The target is glutathione-specific gamma-glutamylcyclotransferase from Brucellaceae.

Target sequence: MDSSHTDFVFQNNVADSGSDFWVFGYGSLMWRPGFDSAENIPALLTGFSRSLCIYSHVYRGTPELPGLVLGLNSGGFCHGQAFRVTADNRLPVMNYLREREQISGVYVEKWLTVELADGRDVEALVYVADPLHKQYAGGLSAEDMALLVRRASGQAGPNRDYVANTARHLQAMDIWDERLEAVLKLLDNHTD

Starting minibinder sequence: MREPNLKSEESRRKYEEAERVAASAAAQGGMTEESKEQFAEIAQFGRETGDEELVESVEAFIFF

Backbone model:
């Protein structure tokens, strides 16, 4: 025979200590985050790498001659920036990032551990390339990337300008991205 | 949110248009053919006028 008392209370902790959250940026988020943060610190993500792994059919290429733009690709590691968003800004920033993702639809939202430059490990919101999306350009060599980047141009201009400007932004943040620099070096090879 | 350093009042108006397009696209659950065209036209304006800040600002609504 069941006898129970009904005073059980579910604890709904809206102010949970995790109301602050971290965002990991590897590309334009680092120089144009679009939100305010209380902390911005270099960080290392293991398991994903910055790569020209997304086809561009409008801004840096066309459907007939596609370009390439940045994504996080599975494997390796990535030096980027982690941003701490305070509890007061959590909801509007989460909405902003998800809306930004929905515009292109080429990314997947993940919560991943990143190592901060001061030794802290934090769980951060990360947008990685969706390998199931038709615009996913995984498996390209630096030579393949350079061939596409050299010839492609779209509404925002030549793809090579995107790659050069991206590398410049990264260098200003003390990041030397060997993959992008290799592509740029191949583009500077004027024998092609 | 951080304001871009744009070259002109016309670039400022184009950026504000991009903000409205992004907000409308998000409210509809994604880009339409019209919003794709609007972003592309604003990016092209930035390219043609040499306002790289505007070009990068528009791309930042779309890519990470």
């Amino acid at each position: 025979m069941d006898s129970s008392h009904t005073d059980f209370v579910f604890q709904n902790n809206v102010a949970d200590s995790g109301s602050d959250f971290w965002v990991f940026g590897y590309g334009s988020l680092m120089w144009r985050p679009g939100f305010d943060s209380a902390e911005n610190i270099p960080a290392l993500l293991t398991g994903f790498s910055r790569s020209l792994c997304i086809y561009s059919h409008v801004y840096r290429g066309t459907p007939e001659l596609p370009g390439l733009v940045l994504g996080l690709n599975s494997g390796g590691f990535c030096h980027g920036q982690a941003f701490r968003v305070t509890a007061d800004n959590r909801l509007p920033v989460m909405n902003y990032l998800r809306e930004r993702e929905q515009i292109s639809g080429v990314y997947v939202e993940k919560w991943l551990t990143v190592e901060l430059a001061d030794g802290r490990d934090v769980e951060a919101l990360v947008y990685v390339a969706d390998p199931l999306h038709k615009q996913y350009a995984g498996g390209l060599s630096a030579e393949d990337m350079a061939l596409l980047v050299r010839r492609a141009s779209g509404q925002a201009g030549p793809n090579r300008d995107y790659v050069a400007n991206t590398a410049r932004h990264l260098q200003a943040m003390d990041i030397w991205d060997e993959r992008l620099e290799a592509v740029l070096k191949l583009l500077d090879n004027h024998t092609d | 949110m951080r304001e871009p350093n744009l070259k002109s009042e016309e670039s400022r108006r184009k950026y504000e248009e991009a903000e409205r397009v992004a907000a409308s696209a998000a409210a509809q659950g994604g880009m339409t053919e019209e919003s794709k065209e609007q972003f592309a036209e604003i990016a092209q304006f930035g390219r043609e006028t040499g306002d790289e800040e505007l070009v990068e600002s528009v791309e930042a609504f779309i890519f990470f």

All structures and binding effects described here are computed predictions, and none has been measured.

## Step 1: Position 31

With the starting design as the baseline, changing binder methionine 31 to glutamine keeps predicted affinity about level. Met31 sits in a loop and rests against target Ile103. Glutamine preserves that packing and adds hydrogen bonds to target Tyr59 and the Ile103 backbone, but binder Ile62 loses its own contact with Ile103. The gains and the loss may cancel, and the starting sequence remains the working design.

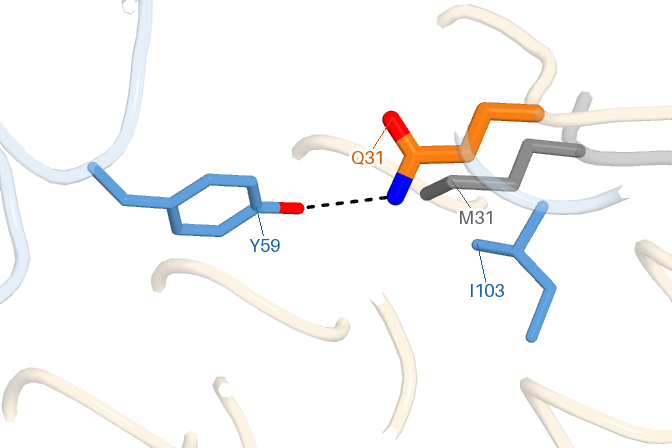
Binder methionine 31 (gray) to glutamine (orange), with target Tyr59 and Ile103 in blue. These views use one predicted model apiece and draw its polar contacts as dashes; the description keeps to bonds found in a majority of the models.

## Step 2: Position 57

For the serine 57 to histidine variant, the modelled interface binds much as before. Ser57, in the binder's third helix, hydrogen-bonds to target Arg32, whereas histidine only grazes it. Binder Ile62 again loses contact with target Ile103. Neither contact seems essential here, but the substitution offers no gain and is not kept.

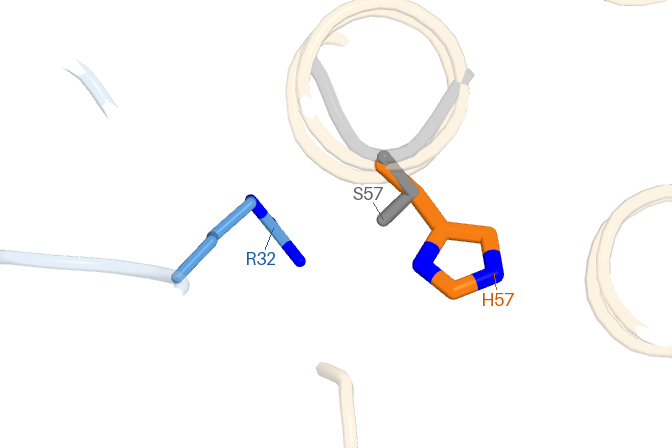
Binder serine 57 to histidine, beside target Arg32.

## Step 3: Positions 56 and 57

Changing glutamate 56 to aspartate together with serine 57 to glutamine is worth a look, because it impairs predicted binding. From the third helix, Glu56 forms a salt bridge with target Arg32 and a hydrogen bond with target His169, while Ser57 also bonds to Arg32. The variant cannot be placed reliably, so its contacts are unknown. Aspartate may be too short to reach both partners, although glutamine could also be responsible. The pair is dropped.

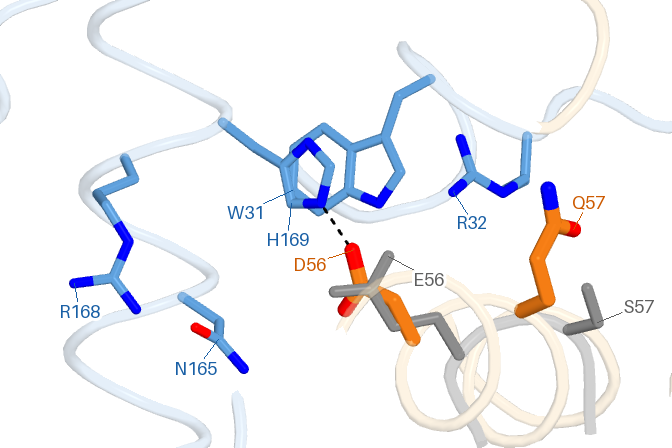
Binder glutamate 56 to aspartate and serine 57 to glutamine, near target Arg32, Asn165 and His169.

## Step 4: Positions 59 and 63

Our model suggests that glutamate 59 to aspartate, combined with phenylalanine 63 to arginine, greatly hinders recognition of the target. Glu59 in the third helix forms a salt bridge with target Arg60, and Phe63 in the binder's tail lies against target Tyr59 and Val69. No dependable pose emerges for the variant. Shortening the acid could weaken the bridge, and a new positive charge near Arg60 could be repelled, but the two effects cannot be separated. Neither substitution is kept.

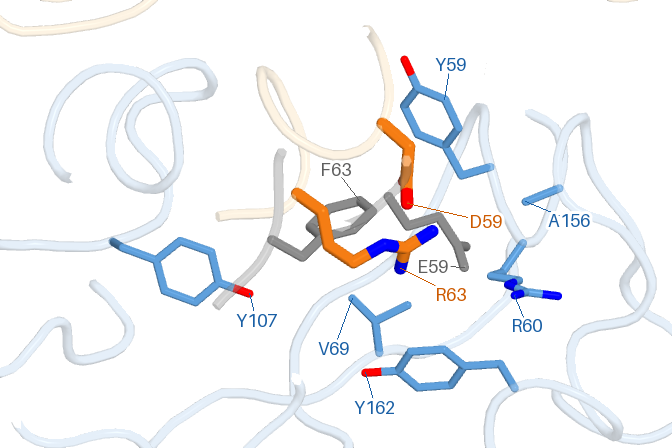
Binder glutamate 59 to aspartate and phenylalanine 63 to arginine, near target Tyr59, Arg60, Val69 and Tyr162.

## Step 5: Position 31

The methionine 31 to tryptophan variant's predicted grip on the target is looser than before. Flexible methionine fits against target Ile103, and a large, rigid ring may be harder to accommodate in this loop. With the variant's placement uncertain, that remains an inference. The working design keeps methionine.

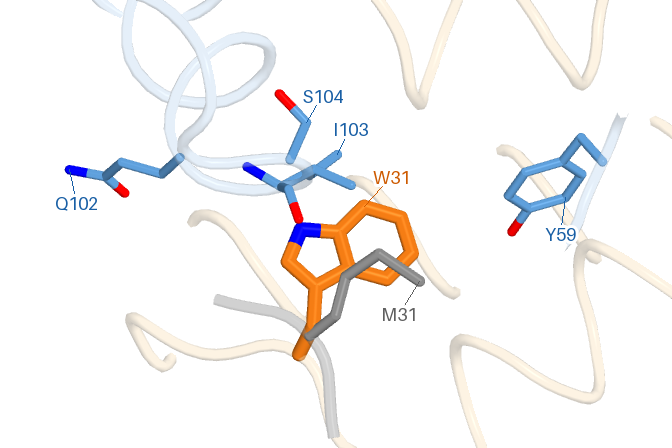
Binder methionine 31 to tryptophan, overlaid on the earlier design's pose, with target Tyr59, Gln102, Ile103 and Ser104.

## Step 6: Position 63

Relative to the working design, phenylalanine 63 to asparagine leaves predicted affinity near baseline. The ring's packing against target Tyr59 and Val69 disappears, while the residue's backbone still bonds to target Ser28 and Arg100. Next door, binder Phe64 loses hydrogen bonds to the side chains of target Ser28 and Tyr107. The substitution is not adopted, but it suggests that position 63 does not need an aromatic ring.

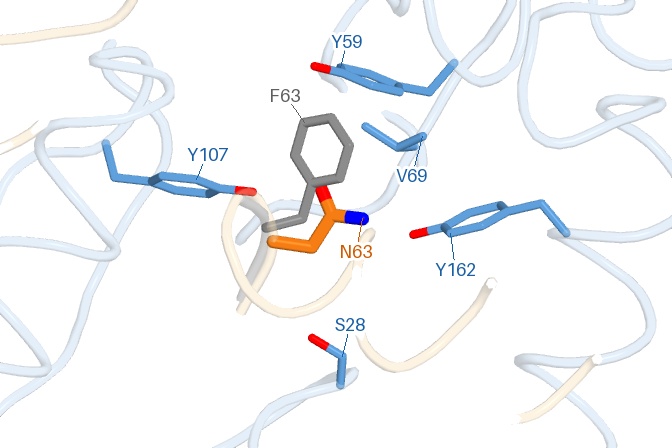
Binder phenylalanine 63 to asparagine, among target Ser28, Tyr59, Val69, Tyr107 and Tyr162.

## Step 7: Position 55

For the valine 55 to tryptophan variant, the interface is predicted to bind far worse. Val55, in the third helix, sits against target Ala156. The variant has no trustworthy pose, but a plausible reading is that tryptophan overfills the space between the helix and this target loop. Valine stays.

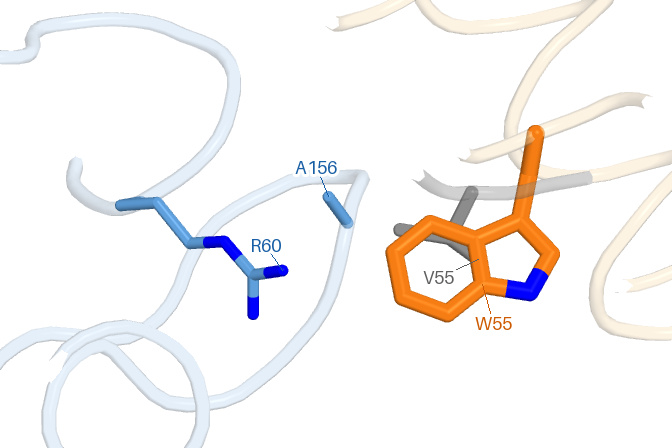
Binder valine 55 to tryptophan, with target Arg60 and Ala156.

## Step 8: Positions 43 and 63

Pairing alanine 43 to methionine with phenylalanine 63 to glutamate deserves a look, because it improves predicted binding. In the second helix, Ala43 touches only target Ala156, whereas the longer methionine also reaches target Tyr59. In the tail, Glu63 gives up the ring's contacts with target Tyr59 and Val69, and instead packs against and hydrogen-bonds to target Tyr162.

Other contacts shift too. Binder Glu59 now meets Tyr162, binder Phe64 trades its bonds to target Ser28 for a backbone bond with target Tyr26, and binder Arg47 loses its bond to target Gln155. Methionine may take over the covering of Tyr59 while glutamate supplies a partner for the Tyr162 hydroxyl, but neither can be credited alone. Both enter the working design.

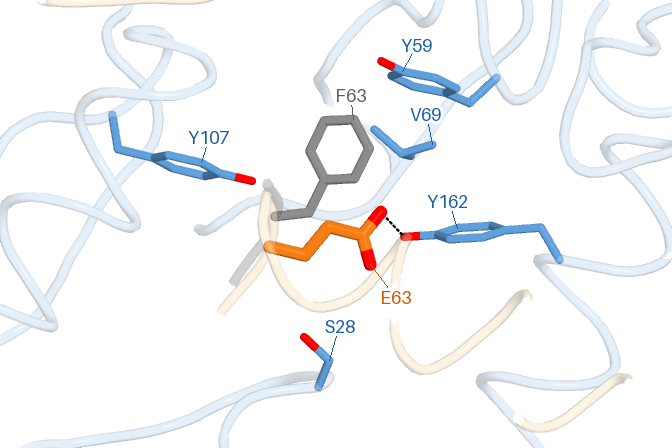
Binder phenylalanine 63 to glutamate, among target Ser28, Tyr59, Val69, Tyr107 and Tyr162.

## Step 9: Positions 55 and 62

Our model suggests that valine 55 to alanine, together with isoleucine 62 to lysine, severely hinders recognition. Both original residues make nonpolar contacts from the third helix, Val55 with target Ala156 and Ile62 with target Tyr59 and Ile103. The new contacts cannot be established. Alanine may leave a gap, and lysine may bring a charge into a hydrophobic patch. The pair is discarded.

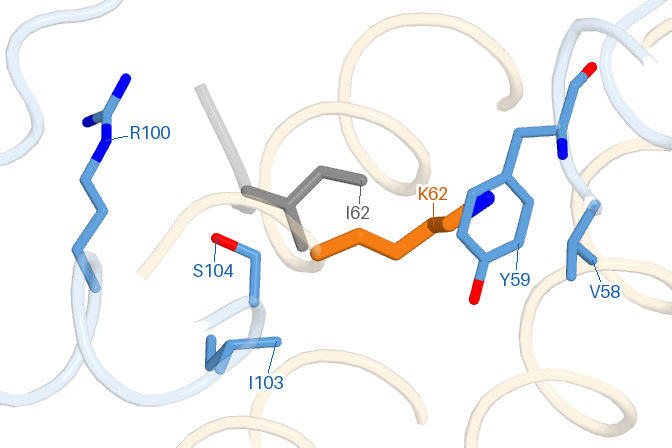
Binder isoleucine 62 to lysine, overlaid on the earlier design's pose, near target Tyr59, Ile103 and Ser104.

## Step 10: Position 31

With methionine 31 to glutamine made in the current working design, the predicted grip is tighter than before. Both residues pack against target Ile103 and share a backbone hydrogen bond with it, but the glutamine amide also bonds to target Tyr59. Unlike in step 1, no contact is lost elsewhere, which may explain the different result. A substitution's value can depend on the sequence around it. Gln31 is carried forward.

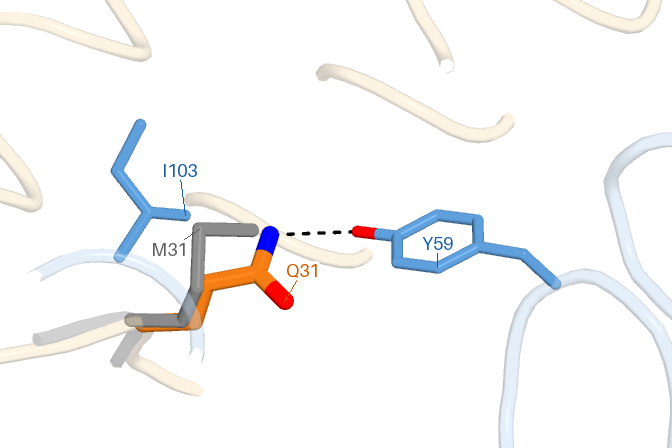
Binder methionine 31 to glutamine, with target Tyr59 and Ile103.

## Step 11: Position 39

With the working design as the baseline, phenylalanine 39 to tyrosine lowers predicted affinity. Phe39, in the second helix, packs against target Tyr59, while tyrosine makes only glancing contact. The added hydroxyl may be poorly accommodated and displace the ring. Phenylalanine is retained.

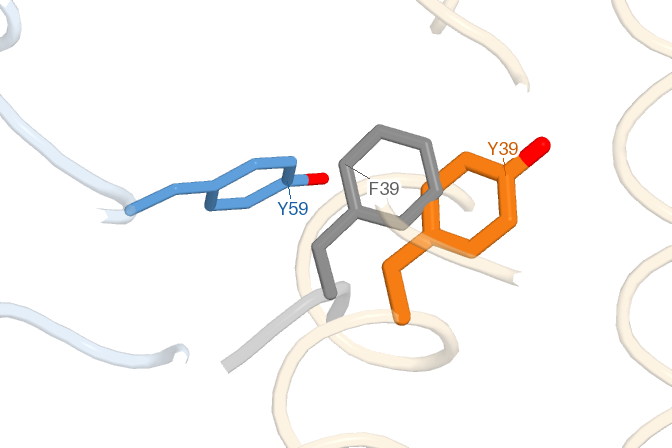
Binder phenylalanine 39 to tyrosine, beside target Tyr59.

## Step 12: Position 44

For the glutamine 44 to arginine variant, the modelled interface binds better. In the working design, Gln44 on the second helix has no persistent contact with the target. Arginine lies against target Gln155 and hydrogen-bonds to it through both backbone and side chain. Its length and hydrogen-bond donors probably suit this polar loop residue. Arg44 joins the working design.

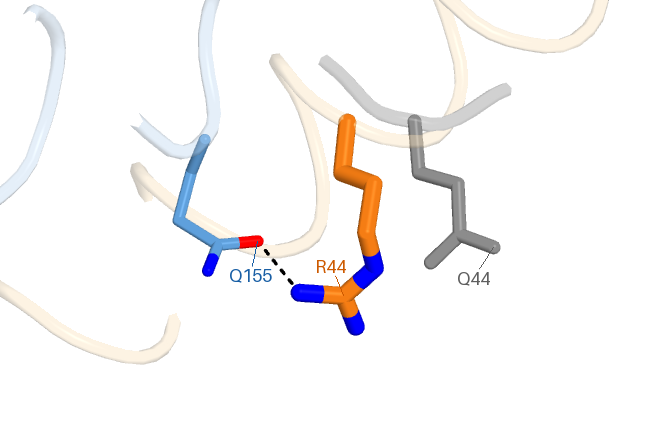
Binder glutamine 44 to arginine, beside target Gln155.

## Step 13: Positions 35 and 36

Serine 35 to glutamine with lysine 36 to glutamate merits attention, because the pair improves predicted binding. Both lie in the second helix, and position 35 makes no lasting target contact before or after. Lys36 only brushes target Tyr59, whereas Glu36 settles against target Val58 and Tyr59. Binder Phe39 also gains contact with target Ile103, and binder Ile62 with target Ser104. No new salt bridge appears, so closer packing is the likelier explanation, and an indirect contribution from Gln35 cannot be excluded. Both are kept.

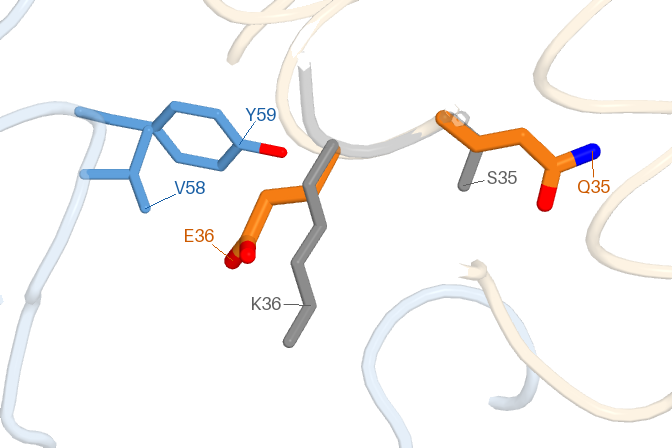
Binder serine 35 to glutamine and lysine 36 to glutamate, with target Val58 and Tyr59.

## Step 14: Positions 39 and 53

Our model suggests that phenylalanine 39 to methionine, with glutamate 53 to tyrosine, strongly hinders recognition. Met39 still touches target Tyr59 but not target Ile103. On the third helix, Tyr53 replaces a salt bridge to target Arg32 with a hydrogen bond and packing. Binder Ala25 also loses Ile103, and binder Glu36 and Ala40 lose Tyr59, although the backbone of binder Glu63 gains a bond to target Ser28. Looser packing, the missing charge pair or both may be responsible. The working design is unchanged.

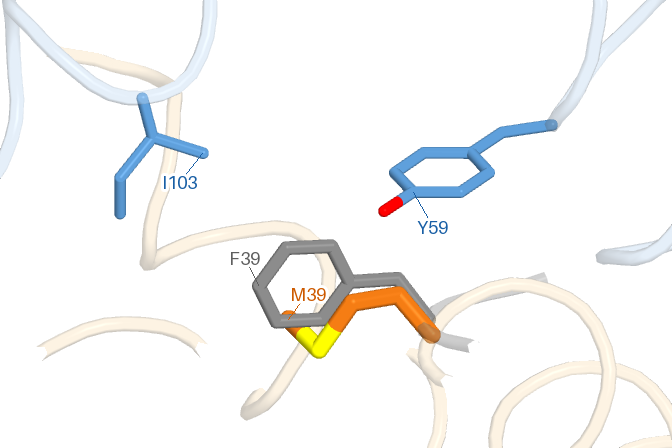
Binder phenylalanine 39 to methionine, with target Tyr59 and Ile103.

## Step 15: Positions 31 and 36

With glutamine 31 to leucine and glutamate 36 to lysine, the predicted grip is looser than before. In the loop, Leu31 still packs against target Ile103 but loses the backbone bond to it. In the second helix, Lys36 gives up target Val58 and scarcely reaches target Tyr59. Binder Ala25 and Ile62 also lose contact with target Ile103 and Ser104, respectively. The pair appears to undo some of the close fit gained earlier, and neither substitution is kept.

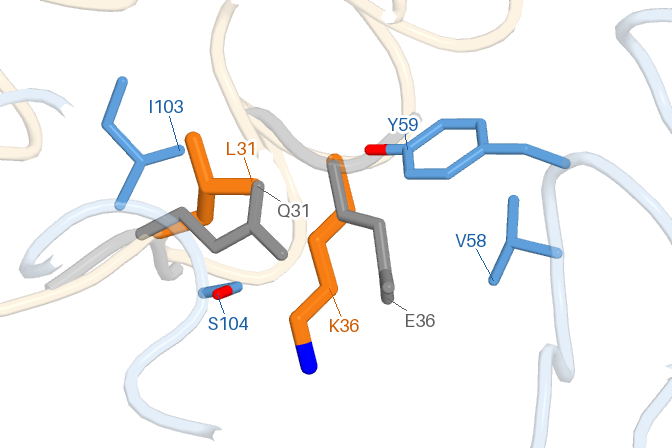
Binder glutamine 31 to leucine and glutamate 36 to lysine, with target Val58, Tyr59, Ile103 and Ser104.

## What the predictions favor

The best design is the one from step 13: MREPNLKSEESRRKYEEAERVAASAAAQGGQTEEQEEQFAEIMRFGRETGDEELVESVEAFIEF

It carries Gln31, Gln35, Glu36, Met43, Arg44 and Glu63. It is predicted to bind far better than the starting design, and its interface is modelled with confidence.

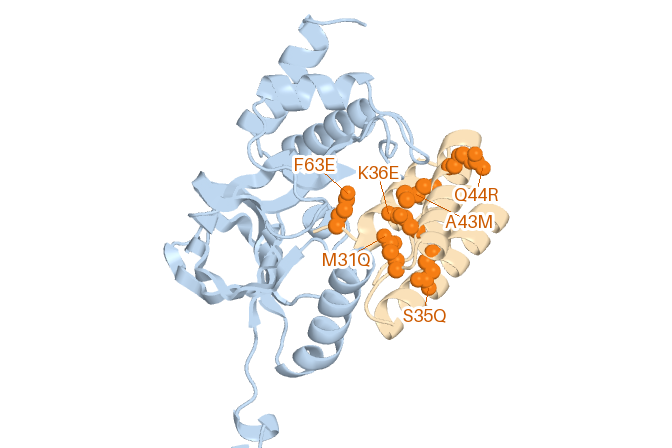
The final complex, with the target in pale blue, the binder in pale orange and the side chains that differ from the start as orange spheres.

Around target Tyr59 and Ile103, the predictions favor close, largely nonpolar packing from binder Phe39, Met43 and Ile62, bordered by polar Gln31 and Glu36. At the target loop containing Gln155 and Ala156, they favor a long hydrogen-bond donor at binder position 44 and the retention of valine at 55, although Val55 makes no steady target contact in the final model.

Acidic side chains suit the target's arginines: binder Glu53 and Glu56 pair with target Arg32, and binder Glu59 with target Arg60. In the binder's tail, Glu63 bonds to target Tyr162, while Phe64 nestles among target Tyr26, Leu29, Tyr107 and Tyr127. Phe64 looks like an anchor, though no substitution tests it.

The predictions disfavor tryptophan at binder positions 31 and 55 and tyrosine at 39. On the less certain evidence of paired substitutions, they also argue against shortening the glutamates at 56 and 59, removing the charge at 53 or the ring at 39, and placing positive charges at 36, 62 or 63.